Designing an antibody Fv against an EthD family reductase

The target, an EthD family reductase from the Bacteroidota/Chlorobiota group: MVKLVAMYKTPSDIEMFEKHYFEKHMPLVDVIPGLIKSEVSKLKVLPGTESEYYMMTEMYYEDMDAFNAAMGSPEGKASARDLANFAKNRVDFFLGKVK

The starting Fv: VH: DVQLQESGPSLVKPSQTLSLTCSVTGDSVTKYKYSWIRKFPGNRLEYMGYVNSKGRTLYNPSLKSRISITRDTSKNQYYLDLNSVTTEDTATYYCANGQLRYWGQGTLVTVSA VL: DIVLTQSPATLSVTPGNSVSLSCRASQSVSAFLHWYQQKSHESPRLLIKYAKHRASGIPSRFSGSGSGTDFTLSINSVETEDFGMYFCQQQRGLLFTFGGGTKLEIK

Folding the sequences together gives this model.
């Protein structure tokens, strides 16, 4: 199993970010073929530490074949294009293997 | 390894509710999607619906007024209820995970007077 | 609903010969097309996932090809254990659908 991890940096306007994310972006993600589940976490910084990250989304796929098929689909491409509408240059992606 | 096993009656009378149980071992019923599928006489397969990790459901529109998929997380089981059955609901019923990689052995349910 | 049409409905083949099974979708399913085998009194077994990738433990005589709307399952040098039903299944829609199946039988 693999997961795509999106780490969103703190937006300049949290209200506008969350409105777009939950009303526009997540519906695009939810219809991506092969997506097993998604989990969204708002992040709190532990005492004595600093982070630029505000929110994390974990998107689970069966394997790399499933992930590649999903990203190549029209739905996957539509979700990727939407990033510029609310998180341009404000998101980092990681691909993790679930052990 | 994930294992799934169907249980329930093999004979149901018309107009009654068909109720089946799927017992899941080797994984938690709350972790992923779990599905019901049926195979009619003549080898036609029909995807009936799922319950997801958050307990939300999707139903085949052809069944939406009659179908209910629920779960009991303490027993690691999920259930199919199909209301107001007719002889056309005679089929082998399978439970499976959300990706249809793990299937139960199937249980034949006959709807007959 | 995305309709999957499988052809032929029945294939009669002598062991050792090769066959191809067709699955056509009513609209594009991208690469989200899977192939299953079902023998009598058994549950479906996944053969090919995402159009062309063999599932774990599936012999190399099975292969899949295609994308979008036209898909093929090929079996090189059919063996006696290969006889049974073959189904395609699409996963692009939230509602999964299956093809009507192809019965592979001994000639």
């Amino acid at each position: 199993m693999v997961k795509l991890v999106a780490m969103y940096k703190t937006p300049s306007d949290i209200e506008m970010f969350e409105k777009h994310y939950f009303e526009k972006h997540m519906p695009l993600v939810d219809v991506i073929p092969g997506l097993i589940k998604s989990e969204v976490s708002k992040l709190k910084v532990l005492p004595g530490t600093e982070s630029e990250y505000y929110m994390m989304t974990e998107m689970y796929y069966e394997d790399m074949d499933a992930f590649n098929a999903a990203m190549g689909s029209p739905e996957g491409k539509a979700s990727a294009r939407d990033l510029a509408n609310f998180a341009k240059n404000r998101v980092d992606f990681f691909l993790g293997k679930v052990k | 390894d994930v294992q799934l096993q169907e249980s329930g009656p093999s004979l149901v009378k018309p107009s009654q509710t068909l109720s089946l149980t799927c017992s899941v071992t080797g994984d938690s019923v709350t972790k992923y999607k779990y599905s019901w599928i049926r195979k009619f006489p003549g080898n036609r397969l029909e995807y009936m619906g799922y319950v997801n990790s958050k307990g939300r459901t999707l139903y085949n529109p052809s069944l939406k007024s009659r179908i209910s998929i629920t779960r009991d997380t303490s027993k690691n089981q999920y259930y199919l209820d199909l209301n107001s059955v007719t002889t056309e609901d005679t089929a082998t019923y399978y439970c499976a995970n959300g990706q249809l990689r793990y299937w139960g052995q199937g249980t034949l349910v006959t709807v007959s007077a | 609903d995305i309709v999957l049409t499988q052809s032929p409905a029945t294939l009669s083949v002598t062991p050792g010969n090769s066959v191809s099974l067709s699955c056509r979708a009513s609209q594009s399913v991208s690469a989200f097309l899977h192939w299953y085998q079902q023998k009598s009194h058994e549950s479906p077994r996944l053969l090919i996932k995402y159009a062309k990738h063999r599932a774990s433990g599936i012999p190399s005589r099975f292969s899949g090809s295609g994308s979008g709307t036209d898909f093929t399952l090929s079996i090189n040098s059919v063996e006696t254990e290969d006889f049974g039903m073959y189904f395609c299944q699409q996963q692009r829609g939230l509602l999964f659908t299956f093809g009507g199946g192809t019965k592979l039988e001994i000639k």

The target site comprises the stretches Asp30 to Ser38 and Glu62 to Glu75, plus Met1. It mixes nonpolar residues (Pro33, Ile36, Ala66, Ala69, Ala70) with acidic ones (Glu62, Asp63, Asp65, Glu75).

Binder residues are marked HC (heavy chain) or LC (light chain) and numbered sequentially along each chain; unmarked residues belong to the target. Nothing here has been assayed, and all structures and effects on binding are a model's predictions.

1. On a budget that covers only improvements, does HC p.Gln99His with LC p.Leu94Arg qualify? It doesn't; predicted binding falls below that of the start. At HC 99, glutamine rests against Ile36, whereas histidine meets Glu62 instead. LC Leu94 grazes Asp30, but arginine finds no lasting partner despite its complementary charge. Losing the Ile36 contact may matter, though the two changes cannot be separated.

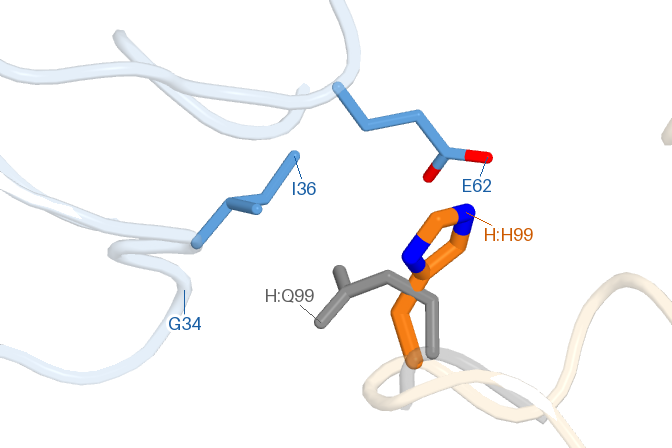
HC p.Gln99His, with the old side chain gray, the new one orange, and target Gly34, Ile36 and Glu62 blue. The close-ups each come from a single predicted structure, whose polar contacts are dashed; some don't hold up in repeat predictions, and the text doesn't count them.

2. Is the design with HC p.Ser53Thr and LC p.Arg92Gly worse than the best design so far? Yes, it is predicted to bind worse. Either residue at HC 53 only brushes Lys37. LC Arg92 lies against Pro33 and Pro74 and forms a salt bridge with Glu75, while glycine keeps just a trace of the Pro33 contact. That loss is the likelier cause.

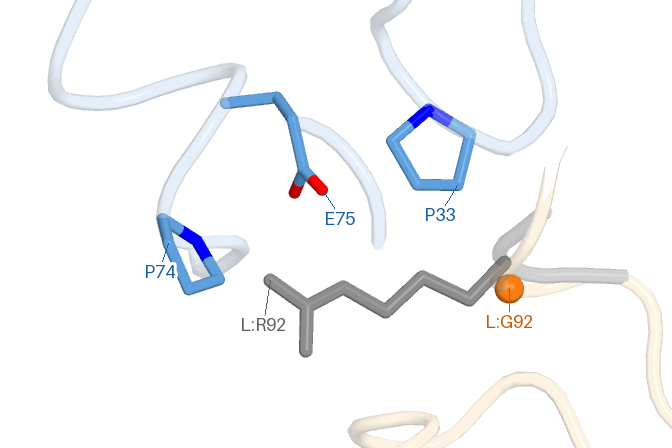
LC p.Arg92Gly beside target Pro33, Pro74 and Glu75.

3. Would HC p.Lys54Arg with LC p.Arg92Lys make predicted binding weaker or stronger? Weaker, most likely. HC 54 goes from skimming Ser38 to hydrogen bonding with it and pairing with Asp30. LC Lys92 keeps Pro33 and the Glu75 salt bridge but loses Pro74. Nearby, Asp65 gains a hydrogen bond from LC His53 and loses contact with LC Tyr50. The new polar bonds may not repay the lost packing.

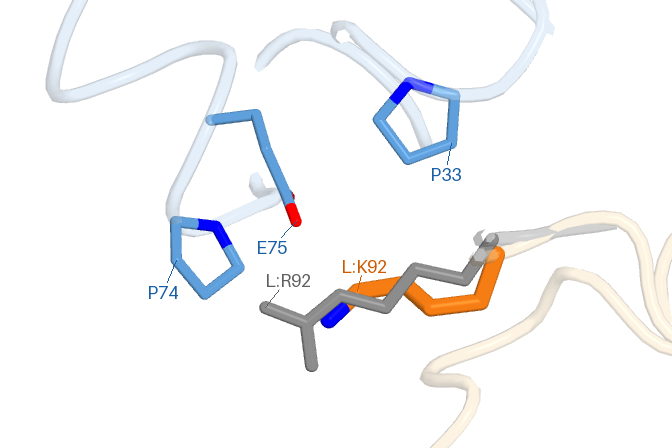
LC p.Arg92Lys beside target Pro33, Pro74 and Glu75.

4. Which direction does the computed affinity move with LC p.Gln91Asn? Steeply downward. Glutamine lightly meets Pro33 and Gly34; asparagine, one carbon shorter, reaches only Pro33. LC Phe32 also loses Gly34 and Ala70, and LC Tyr50 loses Asp65, suggesting that the glutamine helps position both aromatic rings.

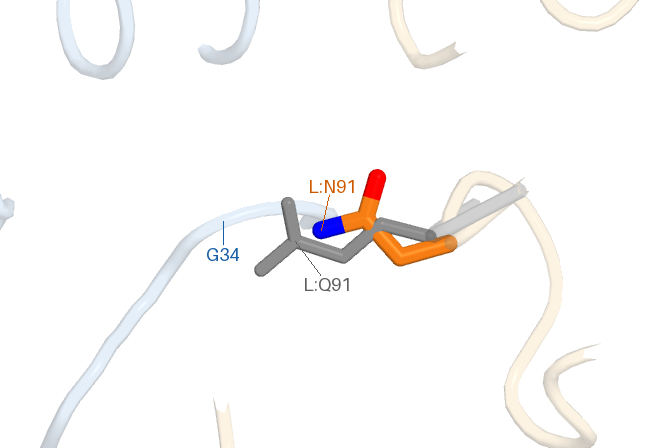
LC p.Gln91Asn near target Gly34.

5. Any binding penalty from HC p.Tyr32Phe with LC p.Tyr50Arg? Yes, a large one is predicted. HC 32 keeps Ile36 and trades Met1 for Lys37. LC Tyr50 hydrogen bonds to Glu62 and lies against Asp65 and Ala66; arginine keeps Ala66 and forms salt bridges with Glu62, Asp63 and Asp65. Other contacts appear too, but HC Arg101 loses its Glu62 salt bridge and LC Phe32 loses Gly34 and Ala70. Matching the acidic patch seems to come at the neighbours' expense, though this design isolates neither change.

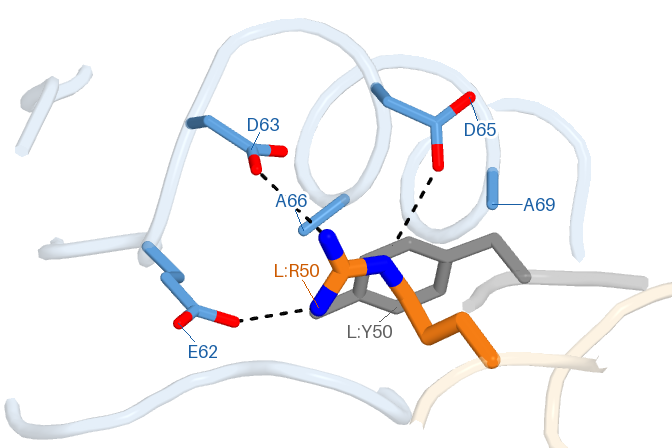
LC p.Tyr50Arg among target Glu62, Asp63, Asp65, Ala66 and Ala69.

6. Does HC p.Lys54His with HC p.Gln99Glu compromise binding? Yes, severely, in the model. HC 54 turns a faint Ser38 contact into a hydrogen bond to its backbone, and HC 99 stays against Ile36. Despite gains such as a salt bridge from HC Arg56 to Asp30, LC Phe32 loses Gly34 and Ala70, and LC Arg92 loses Pro33. Placing a negative charge near Glu62 may be unfavorable, but either change could be responsible.

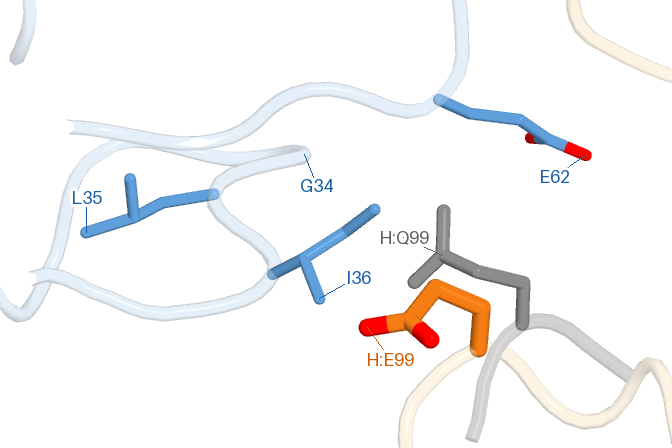
HC p.Gln99Glu near target Gly34, Leu35, Ile36 and Glu62.

7. If only improvements are worth paying for, does LC p.Phe32Pro qualify? No; predicted binding drops sharply. Phenylalanine covers Pro33, Gly34, Ala69 and Ala70, a patch of small residues suited to a broad, flat ring. Proline has little reach and constrains the backbone, which may explain the drop, but the model cannot place this design reliably, so its contacts are unknown.

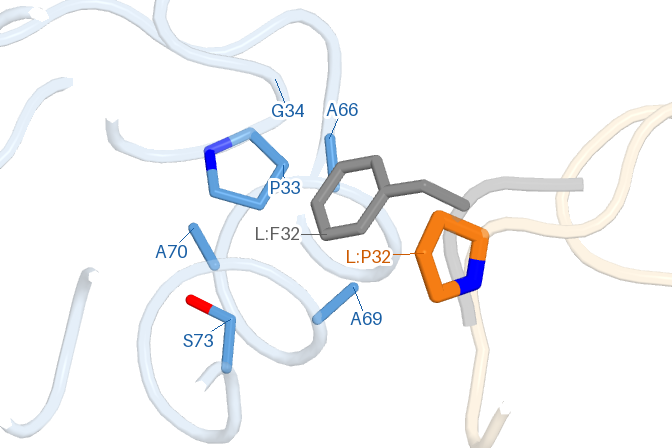
LC p.Phe32Pro with target Pro33, Gly34, Ala69 and Ala70.

8. Is LC p.Ser30Asp worse than the best design so far? Yes, its predicted binding is far worse. Serine grazes Ser73, aspartate grazes both Ser73 and Pro74, and LC Phe32 loses Gly34. These small shifts hardly explain the result; adding negative charge opposite an acidic site might.

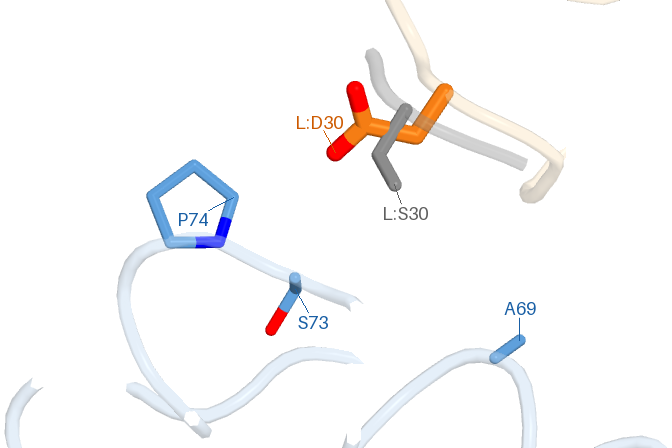
LC p.Ser30Asp near target Ala69, Ser73 and Pro74.

9. Would HC p.Lys54Ser bind more weakly or more strongly? Much more weakly, the model predicts. The lysine makes only glancing contact with Ser38, and no trustworthy arrangement of the complex emerges with serine. The contacts leave this unexplained, although the lost positive charge may contribute.

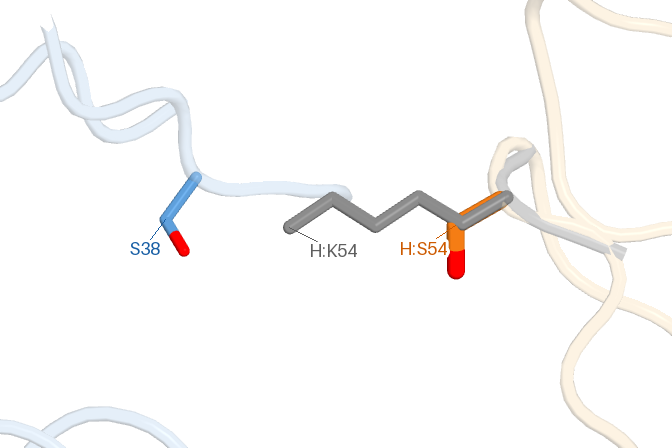
HC p.Lys54Ser near target Ser38, with the variant laid onto the earlier design's pose.

10. Which way does modelled affinity move with LC p.Tyr50Arg alone? Far downward. Arginine keeps Ala66 and replaces tyrosine's Glu62 hydrogen bond and Asp65 contact with salt bridges to Glu62 and Asp63. As in design 5, LC Lys49 pairs with Glu62, HC Arg101 loses that salt bridge, and LC Phe32 loses Gly34. HC Tyr32 also leaves Met1. This change is thus harmful by itself, perhaps because burying a charge here costs more than the salt bridges return.

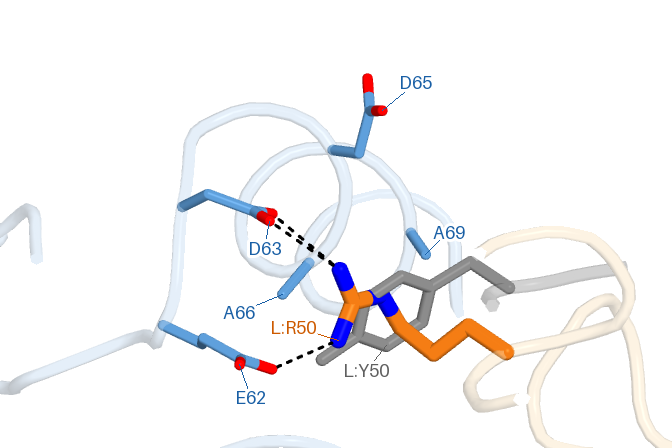
LC p.Tyr50Arg facing target Glu62, Asp63, Asp65, Ala66 and Ala69.

11. Any penalty from HC p.Thr30Gly with HC p.Arg56Lys? None; predicted binding improves, and both changes carry forward into the best design so far. Neither position holds a lasting contact with the target before or after, but HC Tyr32 now also leans on Lys37. A flexible glycine might let its loop settle closer, though the credit cannot be assigned to either change.

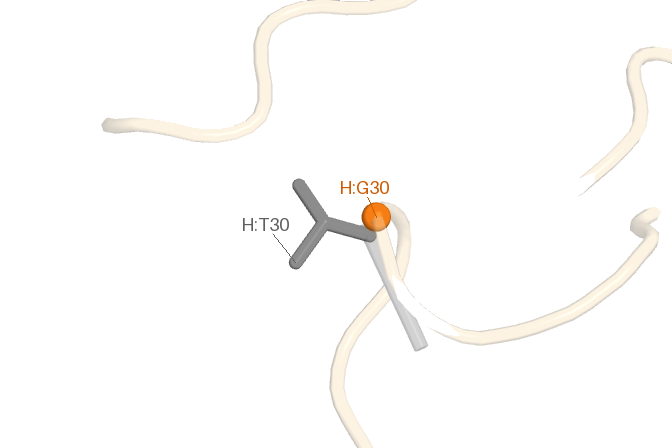
HC p.Thr30Gly, with no target residue close enough to draw.

12. Does LC p.Phe32Asn compromise binding? Yes, it is predicted to do so badly. Asparagine retains Pro33 but gives up Gly34, Ala69 and Ala70, while LC Tyr50 loses its hydrogen bond to Glu62. A small polar amide appears to be poor cover for this nonpolar patch.

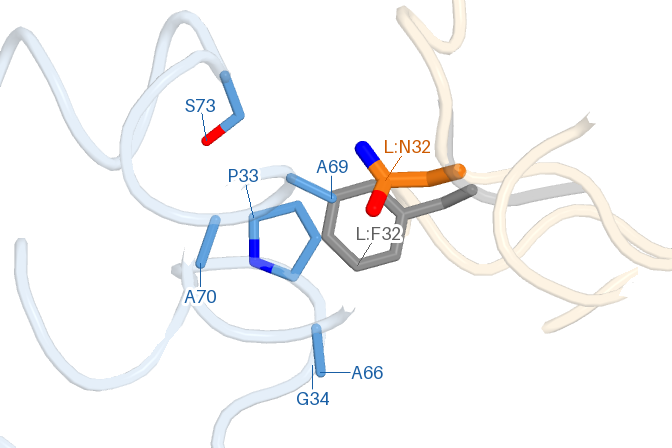
LC p.Phe32Asn with target Pro33, Gly34, Ala69 and Ala70.

13. With funds only for improvements, does LC p.Tyr50Leu make the cut? It does; predicted binding goes up, and the change is kept. Leucine gives up the Glu62 hydrogen bond, holds Asp65 and Ala66, and adds Ala69. LC Lys49 picks up a salt bridge to Glu62, while LC Phe32 loses Gly34. Both of those shifts also occur with arginine at LC 50, so leucine's advantage more plausibly lies in fitting the helix's alanines while sparing the HC Arg101 salt bridge.

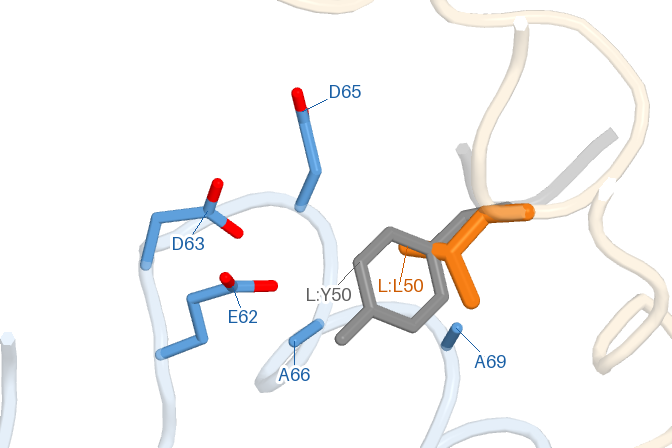
LC p.Tyr50Leu among target Glu62, Asp63, Asp65, Ala66 and Ala69.

14. Is HC p.Leu58Tyr with LC p.Val29Ala worse than the best design so far? No, their predicted binding is comparable, and neither change is kept. Both positions lack a stable target contact before and after. LC Phe32 regains Gly34 without evident benefit, suggesting that this contact is not decisive.

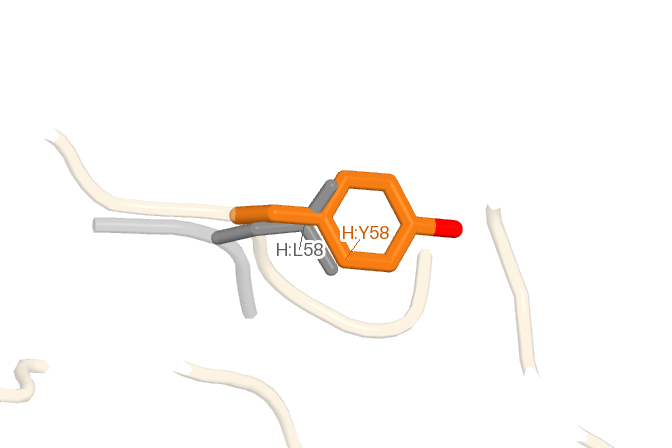
HC p.Leu58Tyr, with no target residue near enough to show.

15. Would LC p.Phe32Met weaken or strengthen predicted binding? Most likely weaken it, and greatly. Methionine keeps Pro33 and Ala69 but misses Ala70, and LC Arg92 slips off Pro33. Taken with proline and asparagine, this suggests that the position needs the ring's breadth as well as its nonpolar character.

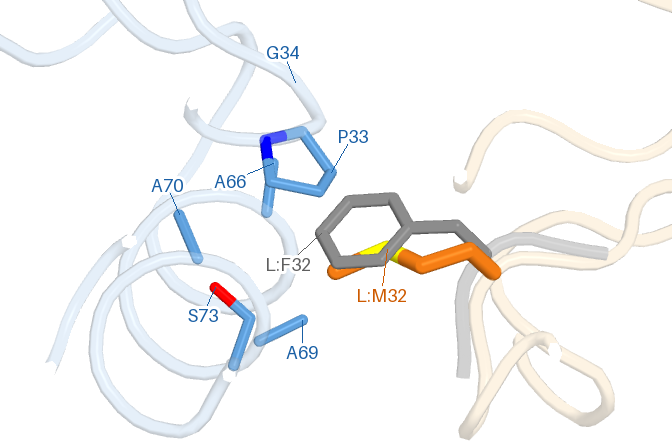
LC p.Phe32Met with target Pro33, Ala69 and Ala70.

16. Where does the computed affinity go with HC p.Ser53Asn? Essentially nowhere, so the serine stays. In the best design so far it sits against Lys37, and asparagine does likewise. HC Lys54 gains a hydrogen bond to Ser38, perhaps worth little because water can satisfy the same groups.

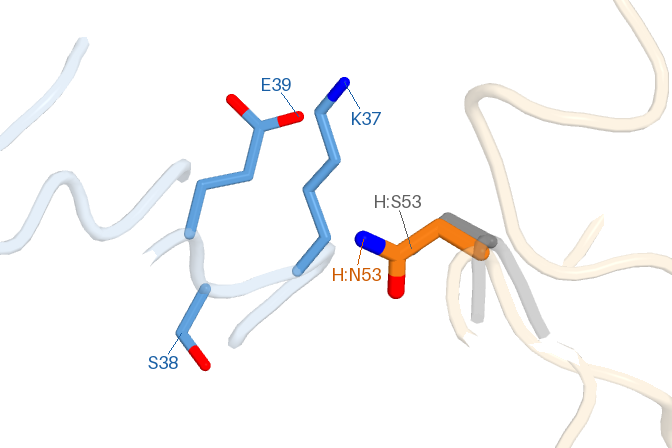
HC p.Ser53Asn beside target Lys37, Ser38 and Glu39.

The best design overall is design 13, which carries HC p.Thr30Gly, HC p.Arg56Lys and LC p.Tyr50Leu. It is predicted to bind far better than the start, with a confidently modelled interface.

Its sequence: VH: DVQLQESGPSLVKPSQTLSLTCSVTGDSVGKYKYSWIRKFPGNRLEYMGYVNSKGKTLYNPSLKSRISITRDTSKNQYYLDLNSVTTEDTATYYCANGQLRYWGQGTLVTVSA VL: DIVLTQSPATLSVTPGNSVSLSCRASQSVSAFLHWYQQKSHESPRLLIKLAKHRASGIPSRFSGSGSGTDFTLSINSVETEDFGMYFCQQQRGLLFTFGGGTKLEIK

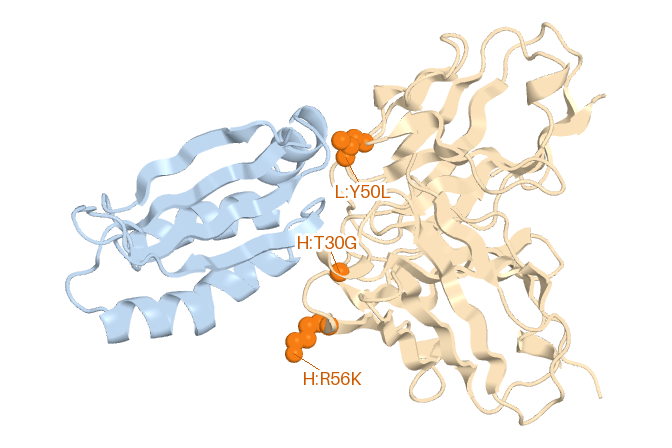
The final complex, with the target pale blue, the binder pale orange, and side chains that differ from the start as orange spheres.

Against this target, the predictions favor a nonpolar centre: phenylalanine at LC 32 over Pro33, Ala69 and Ala70, and leucine at LC 50 against Asp65, Ala66 and Ala69. Around it they favor positive partners for the acids, with LC Arg92 at Glu75, HC Arg101 at Glu62, and LC Lys49 at Glu62 and Asp63. HC Tyr32 and HC Gln99 cover Ile36, while HC Lys31 makes a backbone hydrogen bond with Lys37.

The predictions also favor pairing HC Gly30 with HC Lys56, and retaining LC Gln91 and HC Lys54 despite their faint contacts. They disfavor removing the ring at LC 32, putting aspartate at LC 30, and placing arginine at LC 50, however attractive its salt bridges look.